Designing an antibody Fv against an Actinomycetota thioesterase

The target was a thioesterase from Actinomycetota, possibly one domain of a larger protein, and the binder was an antibody Fv.

Target sequence: MSGQVRTTIGVRWADLDALGHVNNATFLTYLEEARDAFMRQTLGDVFLDMVIVRIEIDYRAEIPAGTSNVEVTCALESIGTSSIRTREQILLPDGTVAAEAMTVAVVRDREARTSRPWTDDERSALGSIDT

Starting Fv: VH: DVQLQQSGAELVRPGASVKLSCKASGYTFTDLVIHWVKQTPVHGLEWIGAILVESDFSAYSQKFKGKATKTADKSSSTAYMELRSLTSEDSAVYYCTILVNSDDYSDYWGQGTLVTVSS VL: DIVMTQSPKSMSMSVGERVTLSCKASENIKNYLSWYQQKPEQSPKLLIYGASNRYTGVPDRFTGSGSATDFTLTLSSVQAEDLADYYCGQFSYMPGTFGAGTKLELK

Backbone model:
């Protein structure tokens, strides 16, 4: 069972480019909203100590003008010593996958400003939603 | 120095159509979205729909689907709205307004066009 | 559609009184809420954008606050020239929507 978050995100007029499609850079903003919801739900304020170190994204379909909402998902893929990997998707209302991404985030020690291992409590929280 | 100039007042009979215009000047065409708003004493301000000028995409409030048709001329930054099958319920002041893409608000309004449907 | 509900429908005030107008959205619209003033025979004029930012030239007696679904316009000391209709609205999401308005009258 995956610890998946599914978020409905409204498409705004400001998200559209001049050709009437959602701007490719905005896809990352949509993914970030779901990812932030996932991390905050799972780790609480530790989310504020997380840094994204890698995003891989495949653009699969355009989000055309007239699309009111998209669904954005974020699911835990794996847990490292100081990191998590998440699989993320943007879905059109008809279920078409508009984008897929894999994201790696690391937790930092705020004072040392370097990555740190997960605590036992944090690892437990991540494991309780892990598949 | 952004200006929205609307066409003049219209006195029309029931069953007719009317085509209103809204010309934008002093603004770039790239992200121009023109919104149309109806105003009556009873209902206040009601959003009718919008057109993304560059792509000619239009969206409508459910209430106004079939009543209103919007088009745009990119070369002149002019939007048009045709209201068809007019009734006394269509008597109103009609405004155009633009949304500056980066700001998500409407800070430029046309002067309004009074449409009176005589019955 | 996102329904915007304004209250009160109208109110009568004396100069110098504090006024609070309410606007409630049926869905979370973050801070994408604007307030407009409309005086008789005039086009609407933007007062507040982004829930709390005064537009250029708007007096500091006008204050917008709130987020998500609950928004407030406060007039700290009403002046005679503030006689108008006040609308909240959002154009960010499709379709754009307005509240029904609040009429501010002076005694």
């Amino acid at each position: 069972m995956s610890g998946q978050v599914r978020t409905t995100i409204g498409v705004r007029w400001a998200d559209l480019d001049a050709l009437g499609h959602v701007n490719n850079a905005t896809f990352l903003t949509y993914l970030e909203e779901a990812r932030d919801a996932f991390m905050r739900q799972t780790l609480g304020d530790v989310f504020l100590d997380m840094v994204i170190v890698r995003i891989e994204i495949d653009y699969r379909a355009e989000i055309p003008a007239g699309t009111s909402n998209v669904e954005v998902t974020c699911a835990l893929e794996s847990i490292g010593t100081s990191s998590i990997r998440t699989r993320e998707q943007i879905l059109l209302p008809d279920g078409t996958v508009a984008a897929e991404a894999m994201t790696v985030a690391v937790v930092r020690d705020r004072e040392a400003r370097t990555s740190r291992p997960w605590t036992d409590d944090e690892r437990s929280a991540l494991g309780s939603i892990d598949t | 120095d952004v200006q929205l100039q609307q066409s003049g007042a219209e006195l029309v009979r029931p069953g007719a159509s009317v085509k209103l215009s809204c010309k934008a000047s002093g603004y770039t065409f790239t992200d121009l979205v023109i919104h149309w708003v109806k105003q009556t004493p009873v209902h206040g301000l009601e959003w009718i729909g919008a057109i993304l000028v560059e792509s000619d995409f239009s969206a409508y409030s459910q209430k106004f689907k079939g009543k209103a048709t919007k088009t745009a001329d990119k070369s002149s930054s002019t939007a048009y709205m045709e209201l068809r099958s007019l009734t006394s319920e269509d008597s109103a002041v009609y405004y155009c307004t633009i949304l500056v893409n980066s700001d998500d608000y409407s800070d430029y309004w046309g002067q309004g066009t009074l449409v009176t449907v005589s019955s | 559609d996102i329904v915007m509900t304004q209250s009160p429908k109208s109110m009568s005030m004396s100069v110098g009184e504090r006024v609070t107008l309410s606007c409630k959205a049926s869905e979370n619209i973050k801070n994408y809420l604007s307030w407009y003033q409309q005086k008789p025979e005039q086009s609407p004029k933007l007062l507040i954008y982004g829930a709390s930012n005064r537009y250029t030239g708007v007096p500091d007696r006008f204050t917008g606050s709130g987020s998500a679904t609950d928004f407030t316009l406060t007039l700290s000391s009403v002046q005679a020239e503030d006689l108008a209709d006040y609308y909240c609205g959002q154009f960010s999401y499709m379709p754009g929507t307005f509240g029904a308005g609040t009429k501010l009258e002076l005694k």

The site comprised a strand (G10 to R12), helical W13 and A14, the following loop (L16 to G20), a second loop around G66, and helical E33. Binder residues carry H: or L: for the heavy or light chain and are numbered sequentially along each; target residues have no prefix. All structures and outcomes here are predictions, with no binding measurements behind them.

In the starting model, W13 lay against H:V33, H:H35, H:A50, H:F57, H:A59 and L:M94. R12 met H:D104, L:Y32, L:S92 and L:Y93, while L:K30 formed a salt bridge with E33.

Trial 1. The H:L52S/H:D104S/L:S92G variant was predicted to underperform the starting design by a wide margin. It could not be placed reliably, so its contacts were unknown. Previously, H:D104 in CDR-H3 had formed a salt bridge with R12, L:S92 in CDR-L3 had rested against that arginine, and H:L52 in CDR-H2 had grazed the D17 loop. Losing the charge pair was one plausible cause, and none of the substitutions was kept.

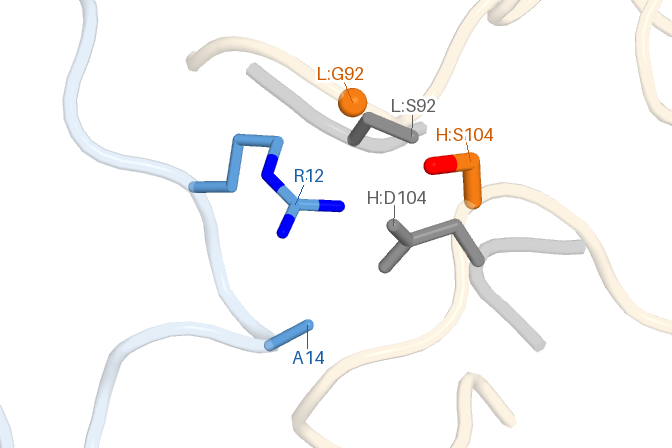
L:S92G and H:D104S near R12 and A14, with the variant laid onto the earlier design's pose; old side chains are gray, new ones orange and target residues blue. Here and below, any dashes link polar atoms that lie close in one sampled model; a bond that most other predictions lack is treated as absent in the text.

Trial 2. With H:D104L, the Fv was expected to associate less readily than the starting design. Leucine only brushed R12, where aspartate had paired with it, and new contacts from H:W47 and H:L52 to W13 did not compensate. This single substitution suggested that the carboxylate mattered, so aspartate stayed.

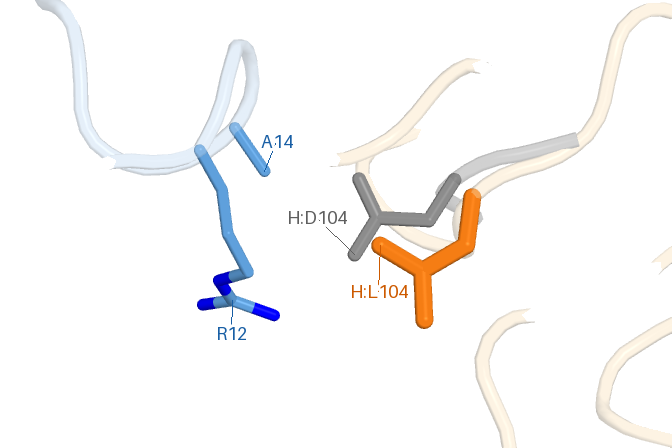
H:D104L beside target residues R12 and A14.

Trial 3. With H:F57M/L:Y93G introduced, predicted affinity fell sharply, and no dependable model of the complex emerged. The H:F57 ring in CDR-H2 had spanned W13, A65 and G66, while L:Y93 in CDR-L3 had covered G10 and R12. Flexible methionine and glycine probably could not replace those broad surfaces, though their effects were inseparable. Both rings were retained.

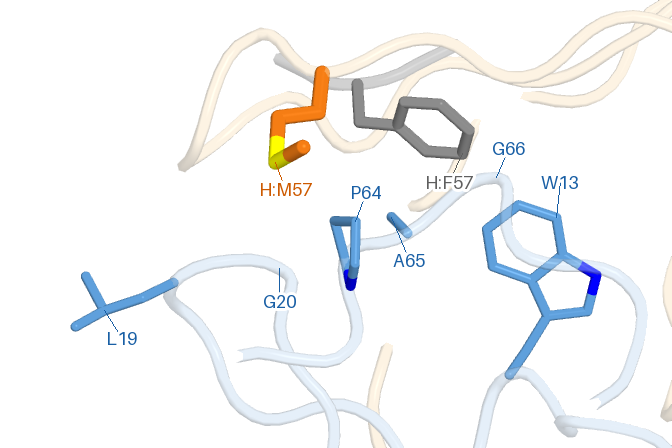
H:F57M among W13, L19, G20, A65 and G66.

Trial 4. After H:N101T/L:Y32M, the binder was predicted to bind more loosely, and the pair was dropped. L:Y32 in CDR-L1 had both hydrogen-bonded to R12 and lain against it; methionine, lacking the ring and hydroxyl, hardly reached it. H:L52 gained contacts with W13 and L16. Neither residue at H:101 engaged the target steadily, making the tyrosine the likelier loss.

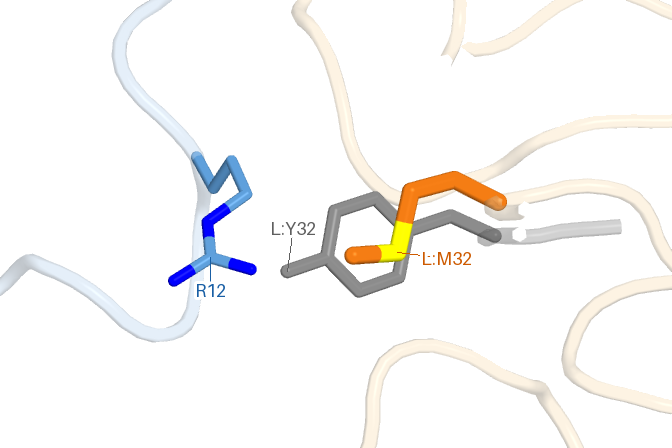
L:Y32M beside R12.

Trial 5. Carrying H:E54A/L:M94I, the binder formed a stronger predicted interaction and became the current lead. Alanine in CDR-H2 kept the contact with A18, isoleucine in CDR-L3 kept that with W13, and H:L52 now met L16. Shedding a charge beside A18 or stiffening the side chain beside W13 could have helped, but neither was tested alone.

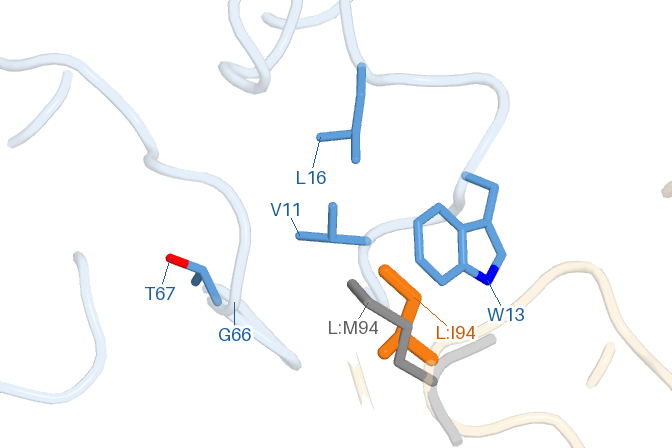
L:M94I among V11, W13, L16, G66 and T67.

Trial 6. H:F57A, applied to the current lead, yielded a looser binder in the prediction and was set aside. The methyl group only skimmed G20 and A65, apparently too small to bridge W13 and the G66 loop as the ring had. A new backbone hydrogen bond between L:I94 and S68 did not make up the difference.

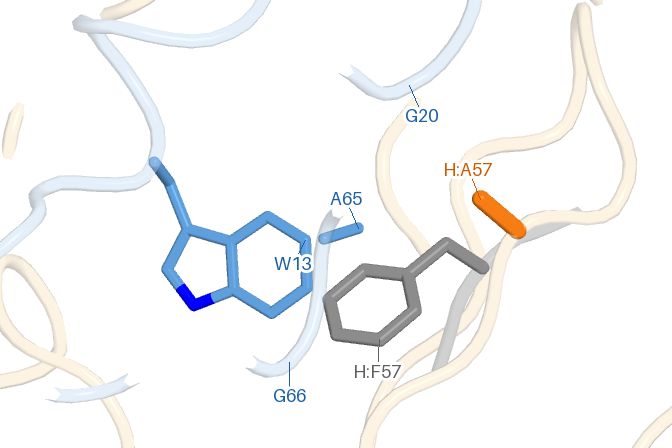
H:F57A with W13, G20, A65 and G66.

Trial 7. The H:L99I/L:S92P variant's predicted binding paralleled that of the current lead, which stayed unchanged. Proline preserved serine's contact with R12 and its main-chain hydrogen bond to W13. Since proline has no amide hydrogen, that bond presumably used its carbonyl. In CDR-H3, isoleucine gave up only leucine's marginal contact with W13.

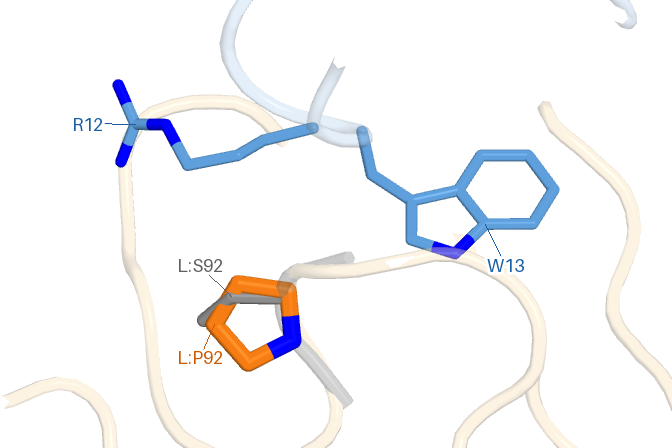
L:S92P beside R12 and W13.

Trial 8. The H:F57V variant was modelled as associating far less readily than the current lead and was discarded. Valine lost the ring's contacts, merely grazing L19 and A65, and H:A54 left A18, although the L:I94 bond to S68 reappeared. Hydrophobicity alone seemed insufficient here. Valine's branching near the backbone may explain why it fared worse than alanine.

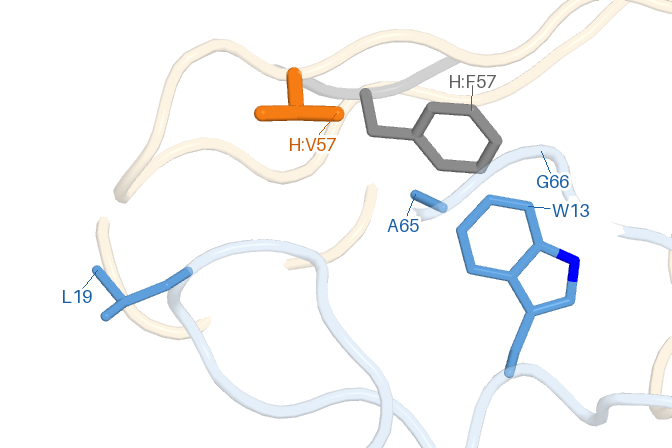
H:F57V with W13, L19, A65 and G66.

Trial 9. With H:A50G/H:F57L/L:Y93S introduced, computed affinity dropped steeply, and the variant's placement was too uncertain to interpret. H:A50 in CDR-H2 and H:F57 had both bordered W13, and L:Y93 had covered G10 and R12. Shrinking them together probably removed too much complementary surface, and the current lead stood.

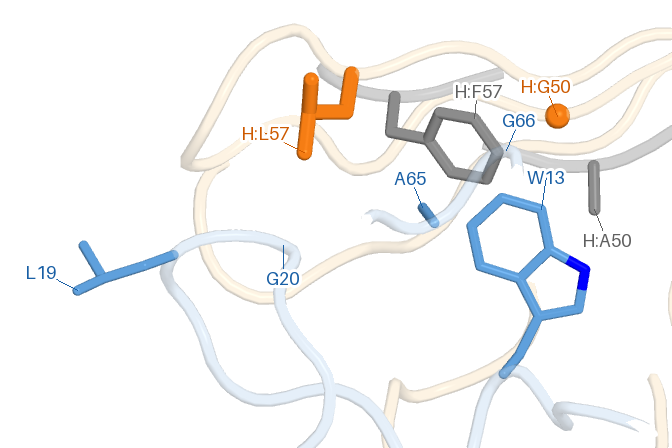
H:F57L and H:A50G near W13, L19, G20, A65 and G66.

Trial 10. After L:S92N, the binder was expected to bind more loosely, so serine remained. Asparagine kept the main-chain hydrogen bond to W13 but lost the contact with R12. Its larger polar side chain may have fitted less comfortably than compact serine or proline.

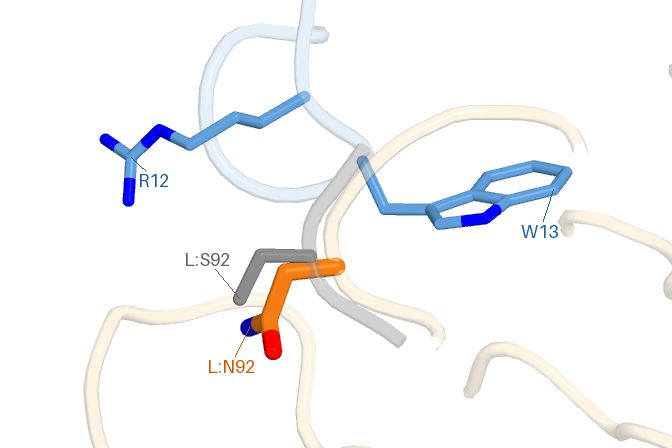
L:S92N beside R12 and W13.

Trial 11. Carrying L:P95L, the binder was predicted to interact more strongly and became the current lead. Proline had made no consistent contact, and leucine only brushed S68, but their CDR-L3 neighbours changed. L:Y93 gained a backbone hydrogen bond to W13, and L:I94 settled against V11 with a main-chain hydrogen bond, while L:S92 lost its R12 contact. Removing proline's constraint probably let the loop pair with the target strand.

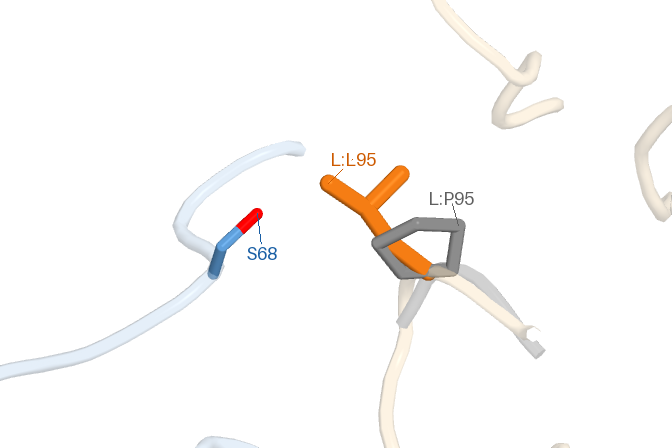
L:P95L beside S68.

Trial 12. H:D31S/H:F57A yielded a binder computed to be about equivalent to the current lead, and it was not adopted. Alanine again only skimmed G20 and A65, giving up the ring's contacts with W13, L16 and the G66 loop. H:L52 and H:A54 also lost their contacts, while L:L95 moved against S68. Position H:31 in CDR-H1 engaged nothing steadily either way. The contacts did not explain the tolerance; the remodelled CDR-L3 or H:D31S may have offset the loss seen in trial 6.

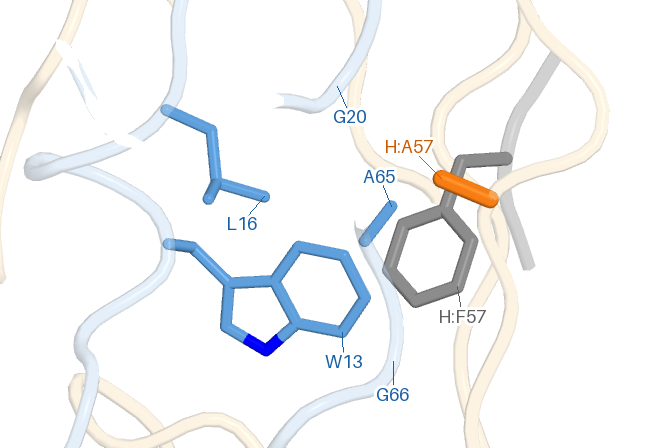
H:F57A with W13, L16, G20, A65 and G66.

Trial 13. The H:L52S/H:F57W/H:S102N variant was predicted to underperform the current lead and went no further. Tryptophan preserved phenylalanine's contacts, and asparagine in CDR-H3 met A14 more fully than serine had. However, H:L52 had lain against W13 and L16, whereas its replacement scarcely reached W13. That lost hydrophobic contact was the likeliest cause, although it was not isolated.

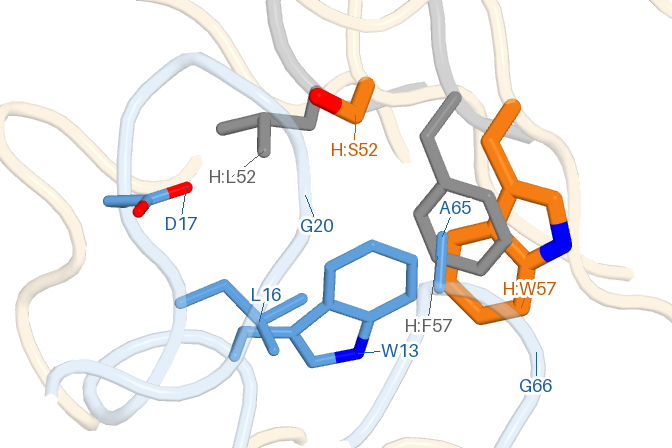
H:F57W and H:L52S near W13, L16, D17, G20, A65 and G66.

Trial 14. With H:L52N/H:A59L/L:I94V, the Fv was expected to associate less readily, and the current lead was kept. Leucine at H:59 in CDR-H2 added G66 to its W13 contact. Valine retained the main-chain bond to V11 and reached R12 and S68, which L:L95 also met. However, asparagine at H:52 lost L16 and only grazed W13, H:A54 left A18, and the backbone bonds from L:93 and L:94 to W13 disappeared. A polar residue at H:52 was again a suspect.

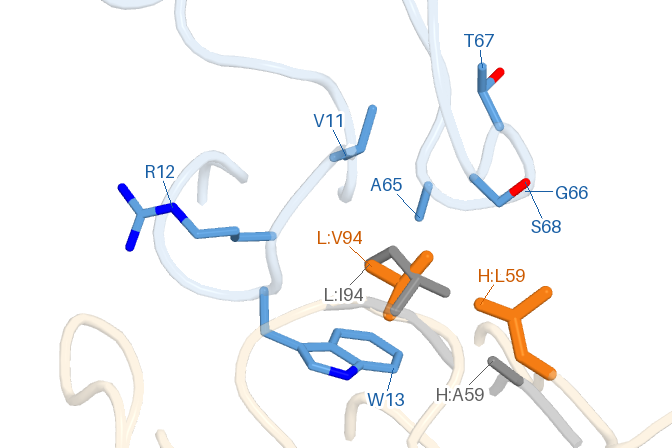
L:I94V and H:A59L near V11, R12, W13, G66 and S68.

Trial 15. With H:V100I/L:F91M/L:I94Q introduced, predicted affinity rose, and the variant became the current lead. Glutamine stayed against W13 and replaced isoleucine's main-chain bonds with hydrogen bonds to the backbone of V11, G66 and T67. Its amide, both donor and acceptor, suited those exposed peptide groups. H:F57 lost L16, H:100 still made no steady contact, and L:91 remained marginal to W13. Glutamine was therefore the most plausible contributor, though never tested alone.

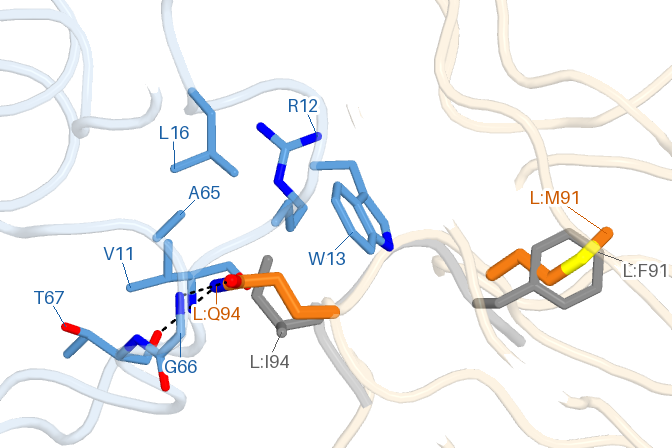
L:I94Q and L:F91M near V11, W13, G66 and T67.

Trial 16. After H:F57D/L:Y93H, the binder was predicted to bind much more loosely, and no trustworthy pose was found. Aspartate brought a charge where phenylalanine had met W13, A65 and G66, which offer no countercharge. Histidine shortened the residue that had covered G10 and R12 and made a backbone bond to W13. Either could have done the damage, and neither was kept.

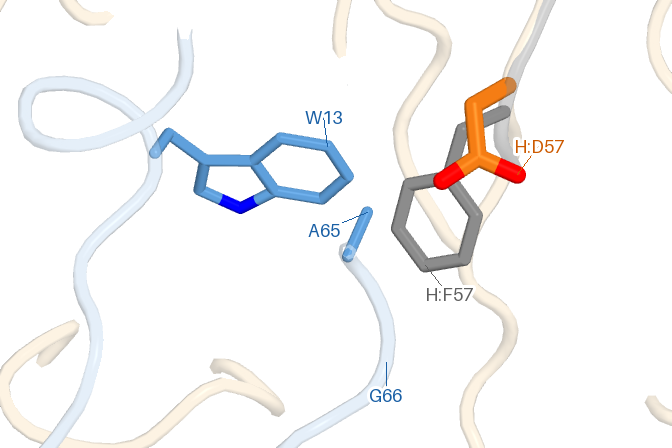
H:F57D near W13, A65 and G66, with the variant laid onto the earlier design's pose.

The best design overall came from trial 15 and carried H:E54A/H:V100I/L:F91M/L:M94Q/L:P95L. It was predicted to bind far better than the start, with a confidently modelled interface.

Final Fv: VH: DVQLQQSGAELVRPGASVKLSCKASGYTFTDLVIHWVKQTPVHGLEWIGAILVASDFSAYSQKFKGKATKTADKSSSTAYMELRSLTSEDSAVYYCTILINSDDYSDYWGQGTLVTVSS VL: DIVMTQSPKSMSMSVGERVTLSCKASENIKNYLSWYQQKPEQSPKLLIYGASNRYTGVPDRFTGSGSATDFTLTLSSVQAEDLADYYCGQMSYQLGTFGAGTKLELK

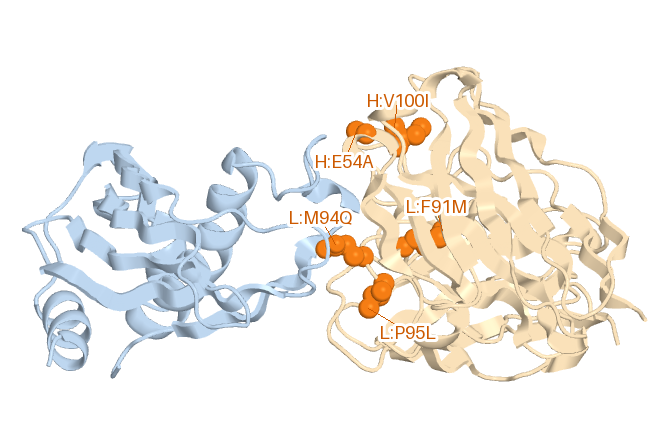
The whole final complex, with the target pale blue, the binder pale orange and side chains that differ from the start as orange spheres.

The predictions favored a largely nonpolar enclosure for W13, formed by H:V33, H:H35, H:A50, H:L52, H:F57, H:A59 and H:L99. Leucine at H:52 and phenylalanine at H:57 were the safest choices, although the ring's importance depended on the background. For R12, they favored a carboxylate at H:104 and tyrosines at L:32 and L:93, both tyrosines tested only in combination with other substitutions. In CDR-L3, they favored a compact residue at L:92, leucine over proline at L:95, and probably glutamine at L:94 to bond with exposed target backbone. The changes to avoid were neutralizing H:104, placing valine at H:57 or asparagine at L:92, and, less certainly, making H:52 polar, charging H:57 or removing the tyrosines beside R12.